# An antibody Fv against peptidylprolyl isomerase

The starting design is an antibody Fv that meets its target, a peptidylprolyl isomerase, with CDR-H3 set against a hydrophobic patch.

Target: MAKKVRASHILVNSEKEAKDILAKLNSGENFEELAKKYSTCPSGRKGGDLGWFGKGMMVKEFEDASFSAKDGDVTGPVKTQFGYHIIKITGNK

Starting design: VH: QITLKESGPTLVKPTQTLTLTCTVSGFSGTYIRIHWIRQPPGKALEWLGVIEDDDETHYNAAFMSRLTITKDNSKNQVVLTMNNMDPVDTATYYCARFNLIIEALDYWGQGTLVTVSS VL: DIQMTQSPSSLSASVGDRVTITCKASQDIDADLAWYQQKPGKAPKLLIYDASKLYTGVPDRFSGSGYGTDFTFTISSLQPEDIATYFCQQSLNNTWTFGQGTKLEIK

Computed backbone of the complex, before any changes:
């Protein structure tokens, strides 16, 4: 089992916005550019990158989605108290 | 729901070493990023340092010669050790949790008074 | 070693007034700034992160703005429960500093 994952995310305020982002990703748009354009989190300025984190760093919903996904996966929308997340796994170890 | 609680209150004599523990509850992981902050009576908040989820530490330069932050994962505790205490170090000491999504301190302990006197 | 300077150090205002507090960084910190409220005898409480974003559950009369070195915190209509000391805090480069605080009192 992975002890740490690296992930990027895009946080938006509604499920509709999150589904629109997913559609853009599925059409081949760049995740990091979409994060810079649409994400409401501080990480958006860095293309959504959160770096490496272990269990316990994130709220439960985000953590569960991140650790259950495979390296390279894009998953979501994941709802948290902050809104709706699209999560891209960029590493695990 | 995450909660944080500092040990104490504590009375320490000048030159002695302060040890405080921050106990994290409502959370099952071992990878948590905790900051220590203090506040002398009637004065501003002073950042002391942080221990990151990978145990890397960063300290305020003003305190780094006297300050050590460690984790005790078996007890879900983060430990502050501060050597050579002086009466000017009398303050309320807080631990606080860093939220990586918002990049801010969203949960704080209630604080613990540390008094340094003879 | 980034210094944060708040203005004013203390402020007295009436219920309903618009209150503005400023925070100036000694160097460019982008938007890596938070605002905290501390009521007497209590731990600080996060109000605003990323210079302008409202934390969950915080009333919308609170707001923040700024980028770079000059930051502003505003209460659009002061309420009696807003009596507190307010602190800005920067987090650039994993070295964190707080402003000296602004004590807000009701006339």
């Amino acid at each position: 089992m992975a002890k740490k994952v690296r992930a990027s995310h895009i946080l938006v305020n509604s499920e509709k916005e999150a589904k629109d982002i997913l559609a853009k990703l599925n059409s081949g748009e760049n995740f990091e550019e979409l994060a810079k354009k649409y994400s409401t989190c501080p990480s958006g300025r860095k293309g959504g990158d959160l770096g490496w984190f272990g269990k316990g760093m994130m709220v439960k919903e985000f953590e569960d989605a991140s650790f259950s996904a495979k390296d390279g996966d894009v998953t979501g929308p994941v709802k948290t108290q902050f809104g709706y997340h699209i999560i891209k796994i960029t590493g695990n170890k | 729901q995450i909660t944080l609680k500092e040990s104490g209150p504590t009375l320490v004599k000048p030159t002695q070493t302060l040890t405080l523990t921050c106990t994290v509850s409502g959370f099952s992981g071992t990878y948590i990023r905790i900051h220590w902050i203090r506040q002398p009576p009637g004065k501003a908040l002073e950042w002391l340092g942080v221990i990151e989820d990978d145990d890397e530490t960063h300290y305020n330069a003003a305190f780094m010669s006297r300050l050590t932050i460690t984790k005790d994962n078996s007890k879900n505790q983060v430990v502050l050790t501060m050597n050579n205490m002086d009466p000017v170090d009398t303050a309320t000491y807080y631990c606080a949790r860093f939220n990586l999504i918002i990049e801010a301190l969203d949960y704080w302990g209630q604080g613990t008074l540390v008094t340094v006197s003879s | 070693d980034i210094q944060m300077t708040q203005s004013p150090s203390s402020l007295s205002a009436s219920v309903g007034d618009r209150v503005t507090i400023t925070c100036k960084a000694s160097q460019d910190i982008d938007a890596d700034l938070a605002w905290y409220q501390q009521k007497p005898g209590k731990a600080p409480k996060l109000l605003i992160y990323d210079a302008s974003k409202l934390y969950t559950g915080v009333p919308d009369r609170f707001s923040g703005s700024g980028y770079g070195t000059d930051f502003t915190f505003t209460i659009s209509s002061l309420q009696p429960e807003d009596i507190a000391t307010y602190f800005c805090q920067q987090s650039l480069n994993n070295t964190w500093t707080f402003g000296q605080g602004t004590k807000l009192e009701i006339k």

Binder residues are marked heavy or light, and numbering runs sequentially along each chain. Heavy Leu100, Ile101 and Ile102 cover the patch, which includes target Phe53, Met58 and Phe82. CDR-H1 lies along the target loop from Gly54 to Met57, while acidic residues from both chains pair with target Arg45 and Lys46 on a helix.

All structures and effects on binding described here come from computation rather than experiment. Each trial starts from the best design so far and is compared with it.

## The heavy loops and the helix edge

Trial 1. What does heavy Y31P/F98Y do? Heavy Tyr31 rests against target Lys4, Gly54 and Lys55, while heavy Phe98 grazes target Met57.

Prediction: The modelled interaction gets weaker, and the edits are dropped. No reliable pose emerges to explain why. Proline may constrain CDR-H1 unfavorably, or the added hydroxyl may fit poorly.

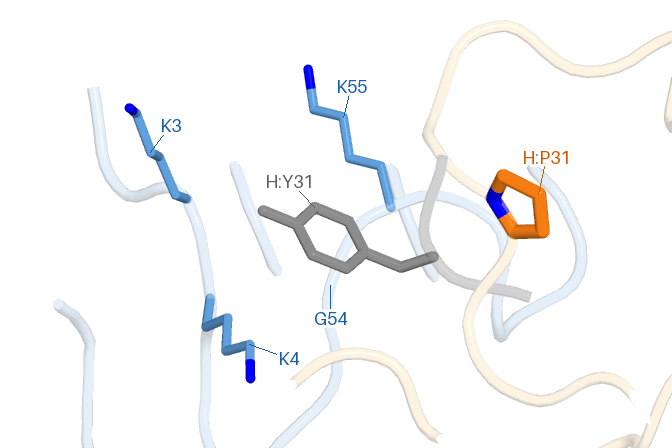
Heavy Y31P beside target Lys3, Lys4, Gly54 and Lys55, with the old side chain gray, the new one orange and target residues blue. The close-ups each come from a single predicted structure, whose polar contacts are dashed; the discussion ignores those that don't recur across predictions.

Trial 2. What follows from light A31L, which enlarges an alanine that just reaches target Arg45?

Prediction: Predicted binding is about the same, so alanine stays. The leucine lies against target Arg45, and light Asp30 gains a salt bridge to that arginine, but light Lys53 loses its hydrogen bond to the target Thr40 backbone. These changes may cancel.

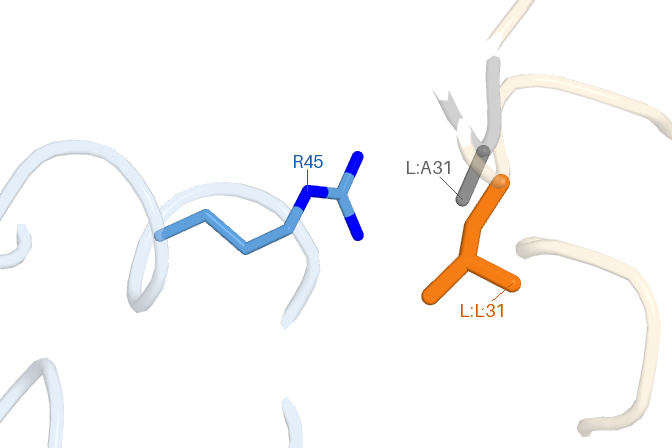
Light A31L beside target Arg45.

Trial 3. How does heavy D54E/I102T fare? Heavy Asp54 scarcely reaches target Lys4, and heavy Ile102 sits against target Phe82.

Prediction: Predicted binding is stronger, and both edits carry forward. Heavy Glu54 and Asp53 now form salt bridges with target Lys4, while heavy Thr102 still meets target Phe82. Heavy Asp53 leaves target Met57, and heavy Ile101 leaves target His85. Glutamate's longer reach plausibly helps, although neither edit is tested alone.

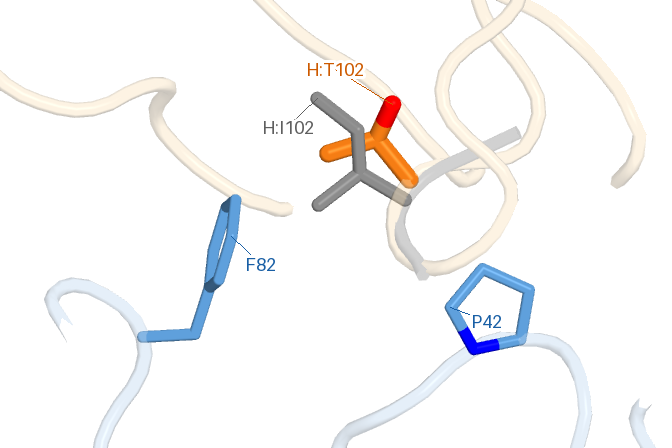
Heavy I102T with target Pro42 and Phe82.

## CDR-H3 and the hydrophobic patch

Trial 4. What happens when heavy L100K replaces the leucine nestled among target Leu50, Phe53, Met57 and Met58?

Prediction: The modelled interaction gets much weaker, so leucine stays. Lysine still touches target Phe53, Met57 and Met58 and hydrogen-bonds to the target Leu50 backbone, but that probably cannot repay the cost of placing a charge in nonpolar surroundings. Among other losses, heavy Glu103 gives up its salt bridge to target Lys46.

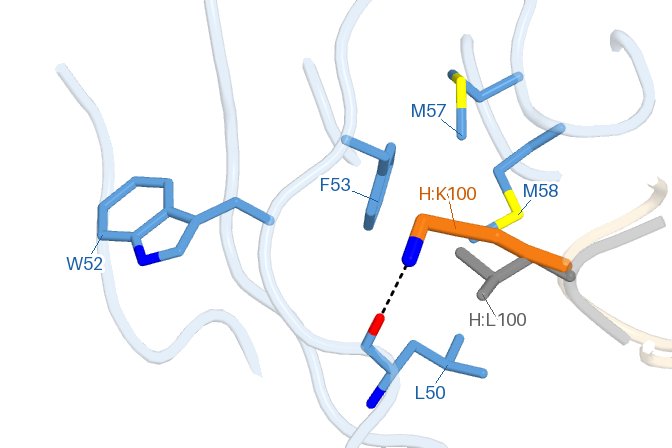
Heavy L100K among target Leu50, Trp52, Phe53, Met57 and Met58.

Trial 5. What about heavy F27L/L100V? Heavy Phe27 leans on target Gly56, and heavy Leu100 contacts target Leu50, Phe53, Met57 and Met58.

Prediction: Predicted binding is weaker, and neither edit is kept. Valine retains only target Leu50 and Met58, and heavy Leu27 merely brushes target Gly56, though heavy Tyr31 picks up target Met57. Either smaller side chain could leave the interface less well filled.

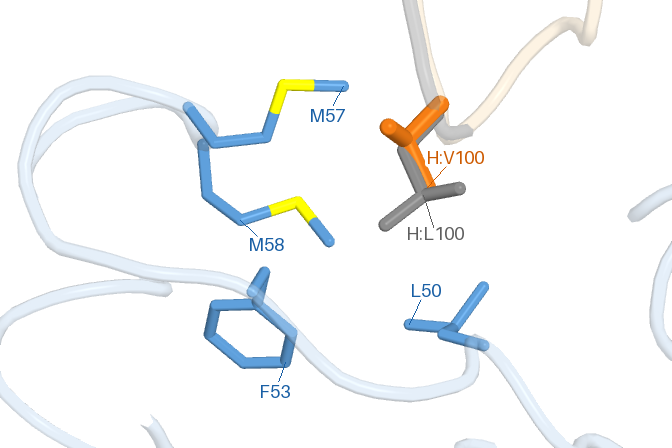
Heavy L100V with target Leu50, Phe53, Met57 and Met58.

## CDR-H1 and the surrounding rim

Trial 6. What comes of heavy I32G, which removes a side chain in faint contact with target Gly56 and Met57?

Prediction: The modelled interaction gets stronger, and this becomes the best design so far. Glycine itself only grazes target Met57, but heavy Ser28 now settles against target Gly56 with a hydrogen bond between their backbones. Glycine's small size and flexibility may allow this fit, apparently outweighing lost contacts from heavy Tyr31 to target Lys55 and heavy Phe98 to target Met57.

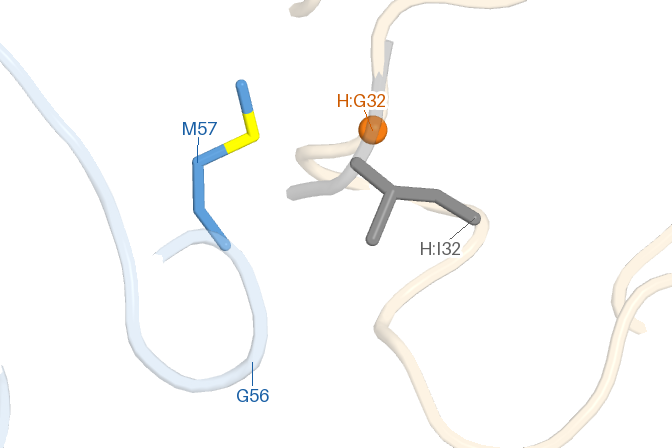
Heavy I32G near target Gly56 and Met57.

Trial 7. What is the effect of heavy E54R with light Y49R? Heavy Glu54 forms a salt bridge with target Lys4, and light Tyr49, a framework residue, rests on target Pro42.

Prediction: Predicted binding is far weaker, and both edits are discarded. The pose is too uncertain to read contacts from. Repulsion is a reasonable guess, since both arginines are introduced near positively charged parts of the target.

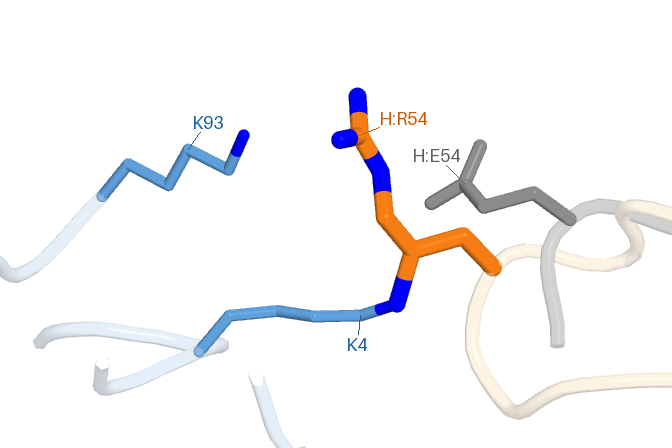
Heavy E54R near target Lys4 and Lys93.

Trial 8. How does the design respond to heavy F27L/R33L? Heavy Phe27 now only skims target Gly56, while heavy Arg33 lies against target Met57.

Prediction: The modelled interaction gets weaker, so the pair is dropped. Heavy Leu27 makes no lasting contact, and heavy Leu33 hardly reaches target Met57. Heavy Ser28 loses its hydrogen bond and packing with target Gly56, and heavy Tyr31 leaves target Lys4, suggesting that one or both edits unsettle CDR-H1.

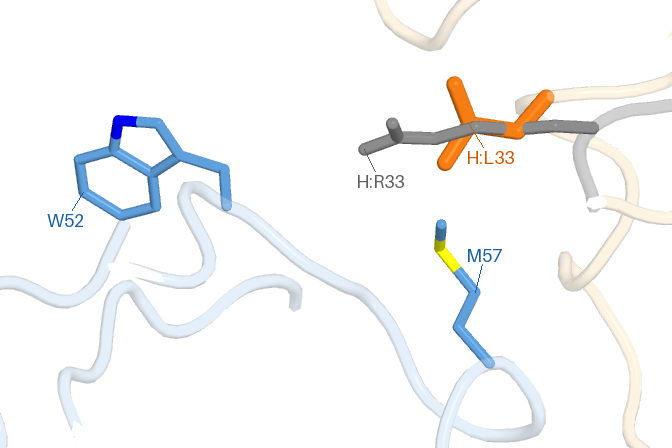
Heavy R33L beside target Trp52 and Met57.

Trial 9. What does heavy R33N do alone, replacing the same arginine against target Met57?

Prediction: Predicted binding is weaker, and arginine stays. Asparagine makes only marginal contact with target Met57. Heavy Leu100 gains that methionine, but the heavy Ser28 backbone bond disappears and heavy Tyr31 loses target Lys4 and Gly54. As both shorter replacements accompany a loosened loop, arginine's long side chain may both cover the methionine and support CDR-H1.

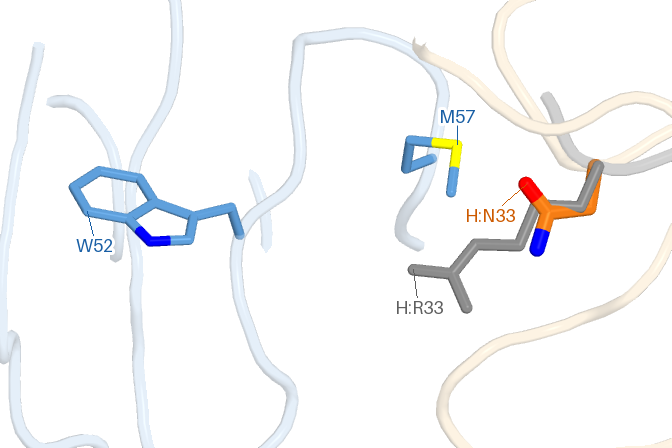
Heavy R33N beside target Trp52 and Met57.

## The basic helix

Trial 10. What happens with light D32N/D50R? Both aspartates form salt bridges with target Arg45, and light Asp50 also touches target Pro42.

Prediction: The modelled interaction gets much weaker, and the aspartates remain. With no dependable pose, the explanation rests on chemistry: neutralizing one acid and reversing the other's charge probably turns attraction to target Arg45 into repulsion.

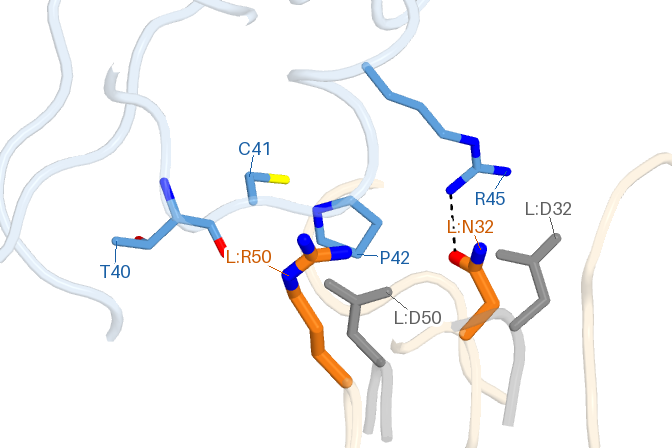
Light D32N/D50R with target Thr40, Cys41, Pro42 and Arg45.

Trial 11. What results from heavy E103A with light D32E? Heavy Glu103 touches target Pro42 and pairs with target Lys46, while light Asp32 pairs with target Arg45.

Prediction: Predicted binding is weaker, so neither edit carries forward. Alanine keeps the target Pro42 contact but cannot form a salt bridge. Light Glu32 retains its charge yet only brushes target Arg45, suggesting that side-chain length matters too. Either lost bridge could account for the decline.

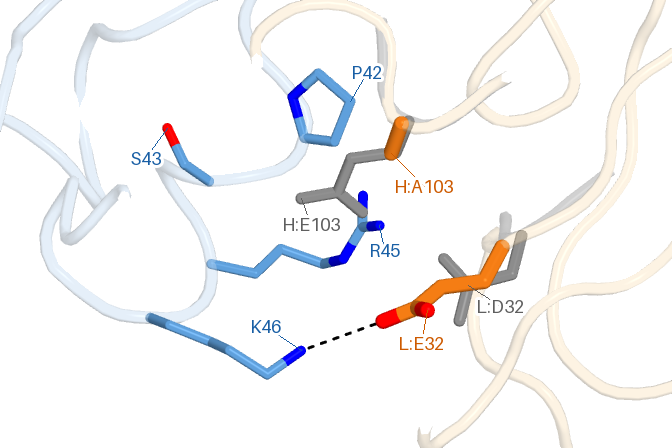
Heavy E103A and light D32E with target Pro42, Ser43, Arg45 and Lys46.

## Across the heavy and light loops

Trial 12. How does heavy Y31N/I34L fare? Heavy Tyr31 now contacts target Lys4, Gly54 and Met57, whereas heavy Ile34 has no consistent target contact.

Prediction: The modelled interaction gets stronger, and both edits are kept. Asparagine stays against target Gly54 and hydrogen-bonds to the target Lys55 backbone. A small amide may suit the accessible backbone of this glycine-rich loop. Heavy Leu34 remains off the target, but an indirect contribution cannot be excluded.

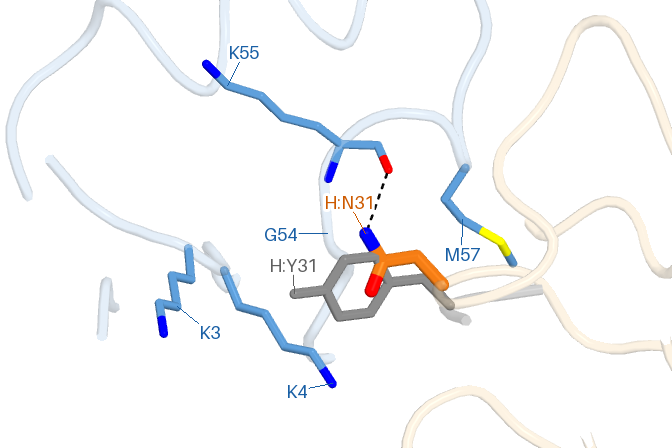
Heavy Y31N among target Lys3, Lys4, Gly54, Lys55 and Met57.

Trial 13. What follows from heavy L100P with light K53T? Heavy Leu100 contacts target Leu50, Phe53 and Met58, while light Lys53 lies against target Thr40 and hydrogen-bonds to its backbone.

Prediction: Predicted binding is far weaker, and the edits are set aside. Proline meets target Met57 and Met58 but misses target Leu50 and Phe53, while light Thr53 scarcely reaches target Thr40. Shorter reach at either site may be responsible, and proline may also distort CDR-H3.

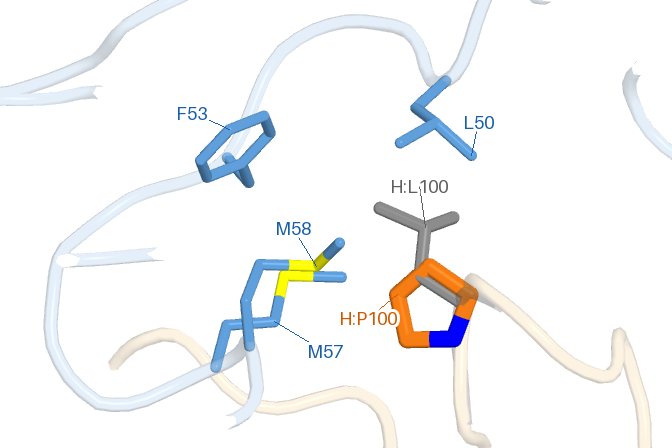
Heavy L100P with target Leu50, Phe53, Met57 and Met58.

Trial 14. What does light A31L/N94Y do? Light Ala31 grazes target Arg45, and light Asn94 makes no sustained target contact.

Prediction: The modelled interaction is essentially unchanged, and the best design so far stands. Leucine again rests on target Arg45, while the tyrosine finds no steady partner on the target. As in trial 2, extra packing here seems to add little.

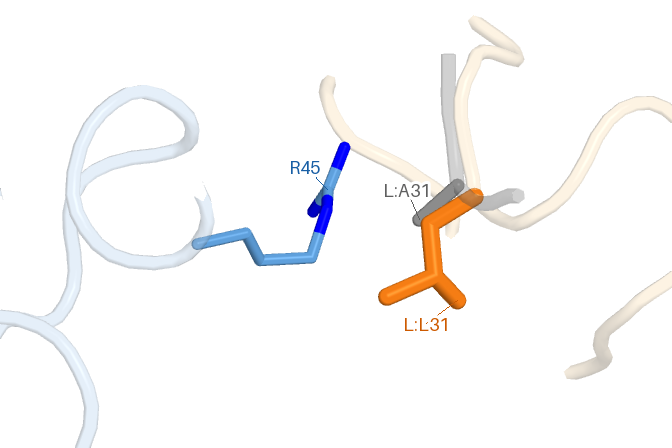
Light A31L next to target Arg45.

Trial 15. What comes of heavy E54Y with light Y55V? Heavy Glu54 now forms salt bridges with target Lys4 and Lys93, and light Tyr55 skims target Gln81 and Phe82.

Prediction: Predicted binding is much weaker, and neither edit is kept. Heavy Tyr54 leans on target Lys4 and hydrogen-bonds to target Lys93, while light Val55 falls out of steady contact. A neutral ring probably substitutes poorly for an acid between lysines, though the light edit may share the cost.

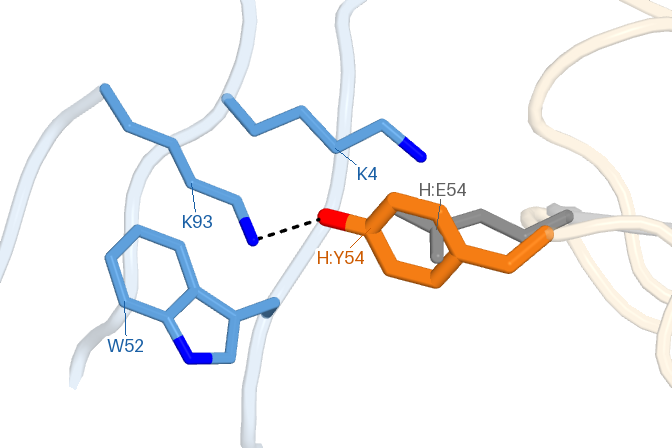
Heavy E54Y with target Lys4, Trp52 and Lys93.

## The whole interface

The best design overall comes from trial 12 and carries heavy Y31N/I32G/I34L/D54E/I102T with an unchanged light chain. Its predicted binding is far stronger than the starting design's, and its interface is modelled with confidence.

Final design: VH: QITLKESGPTLVKPTQTLTLTCTVSGFSGTNGRLHWIRQPPGKALEWLGVIEDEDETHYNAAFMSRLTITKDNSKNQVVLTMNNMDPVDTATYYCARFNLITEALDYWGQGTLVTVSS VL: DIQMTQSPSSLSASVGDRVTITCKASQDIDADLAWYQQKPGKAPKLLIYDASKLYTGVPDRFSGSGYGTDFTFTISSLQPEDIATYFCQQSLNNTWTFGQGTKLEIK

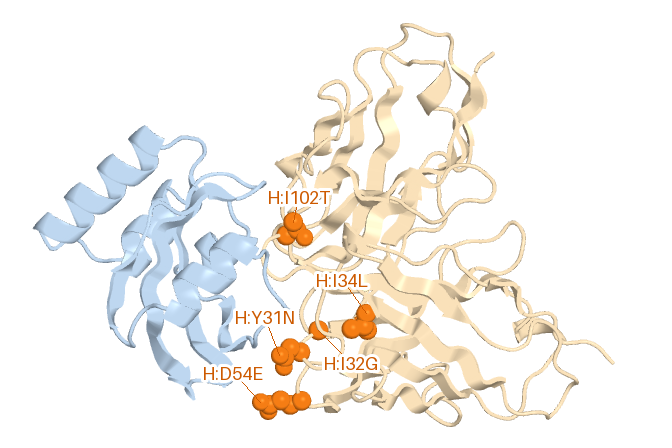
The final complex, with the target pale blue, the binder pale orange and side chains that differ from the start as orange spheres.

On the target's hydrophobic patch, the predictions favor leucine at heavy 100, alongside heavy Ile101 and Thr102. Around it they favor acids of suitable length: heavy Asp53 and Glu54 by target Lys4 and Lys93, heavy Glu103 by target Lys46, and light Asp32 and Asp50 by target Arg45. Light Tyr49 and Lys53 supply a ring against target Pro42 and a long hydrogen-bond donor for target Thr40.

Along the target's glycine-rich loop, they favor hydrogen bonds to the backbone from heavy Ser28 and Asn31, with glycine at heavy 32 and a long arginine at heavy 33. They argue against charging or shortening heavy 100, shortening heavy 33, and removing or reversing the acids that face the target's basic residues, though several of these preferences rest only on paired edits.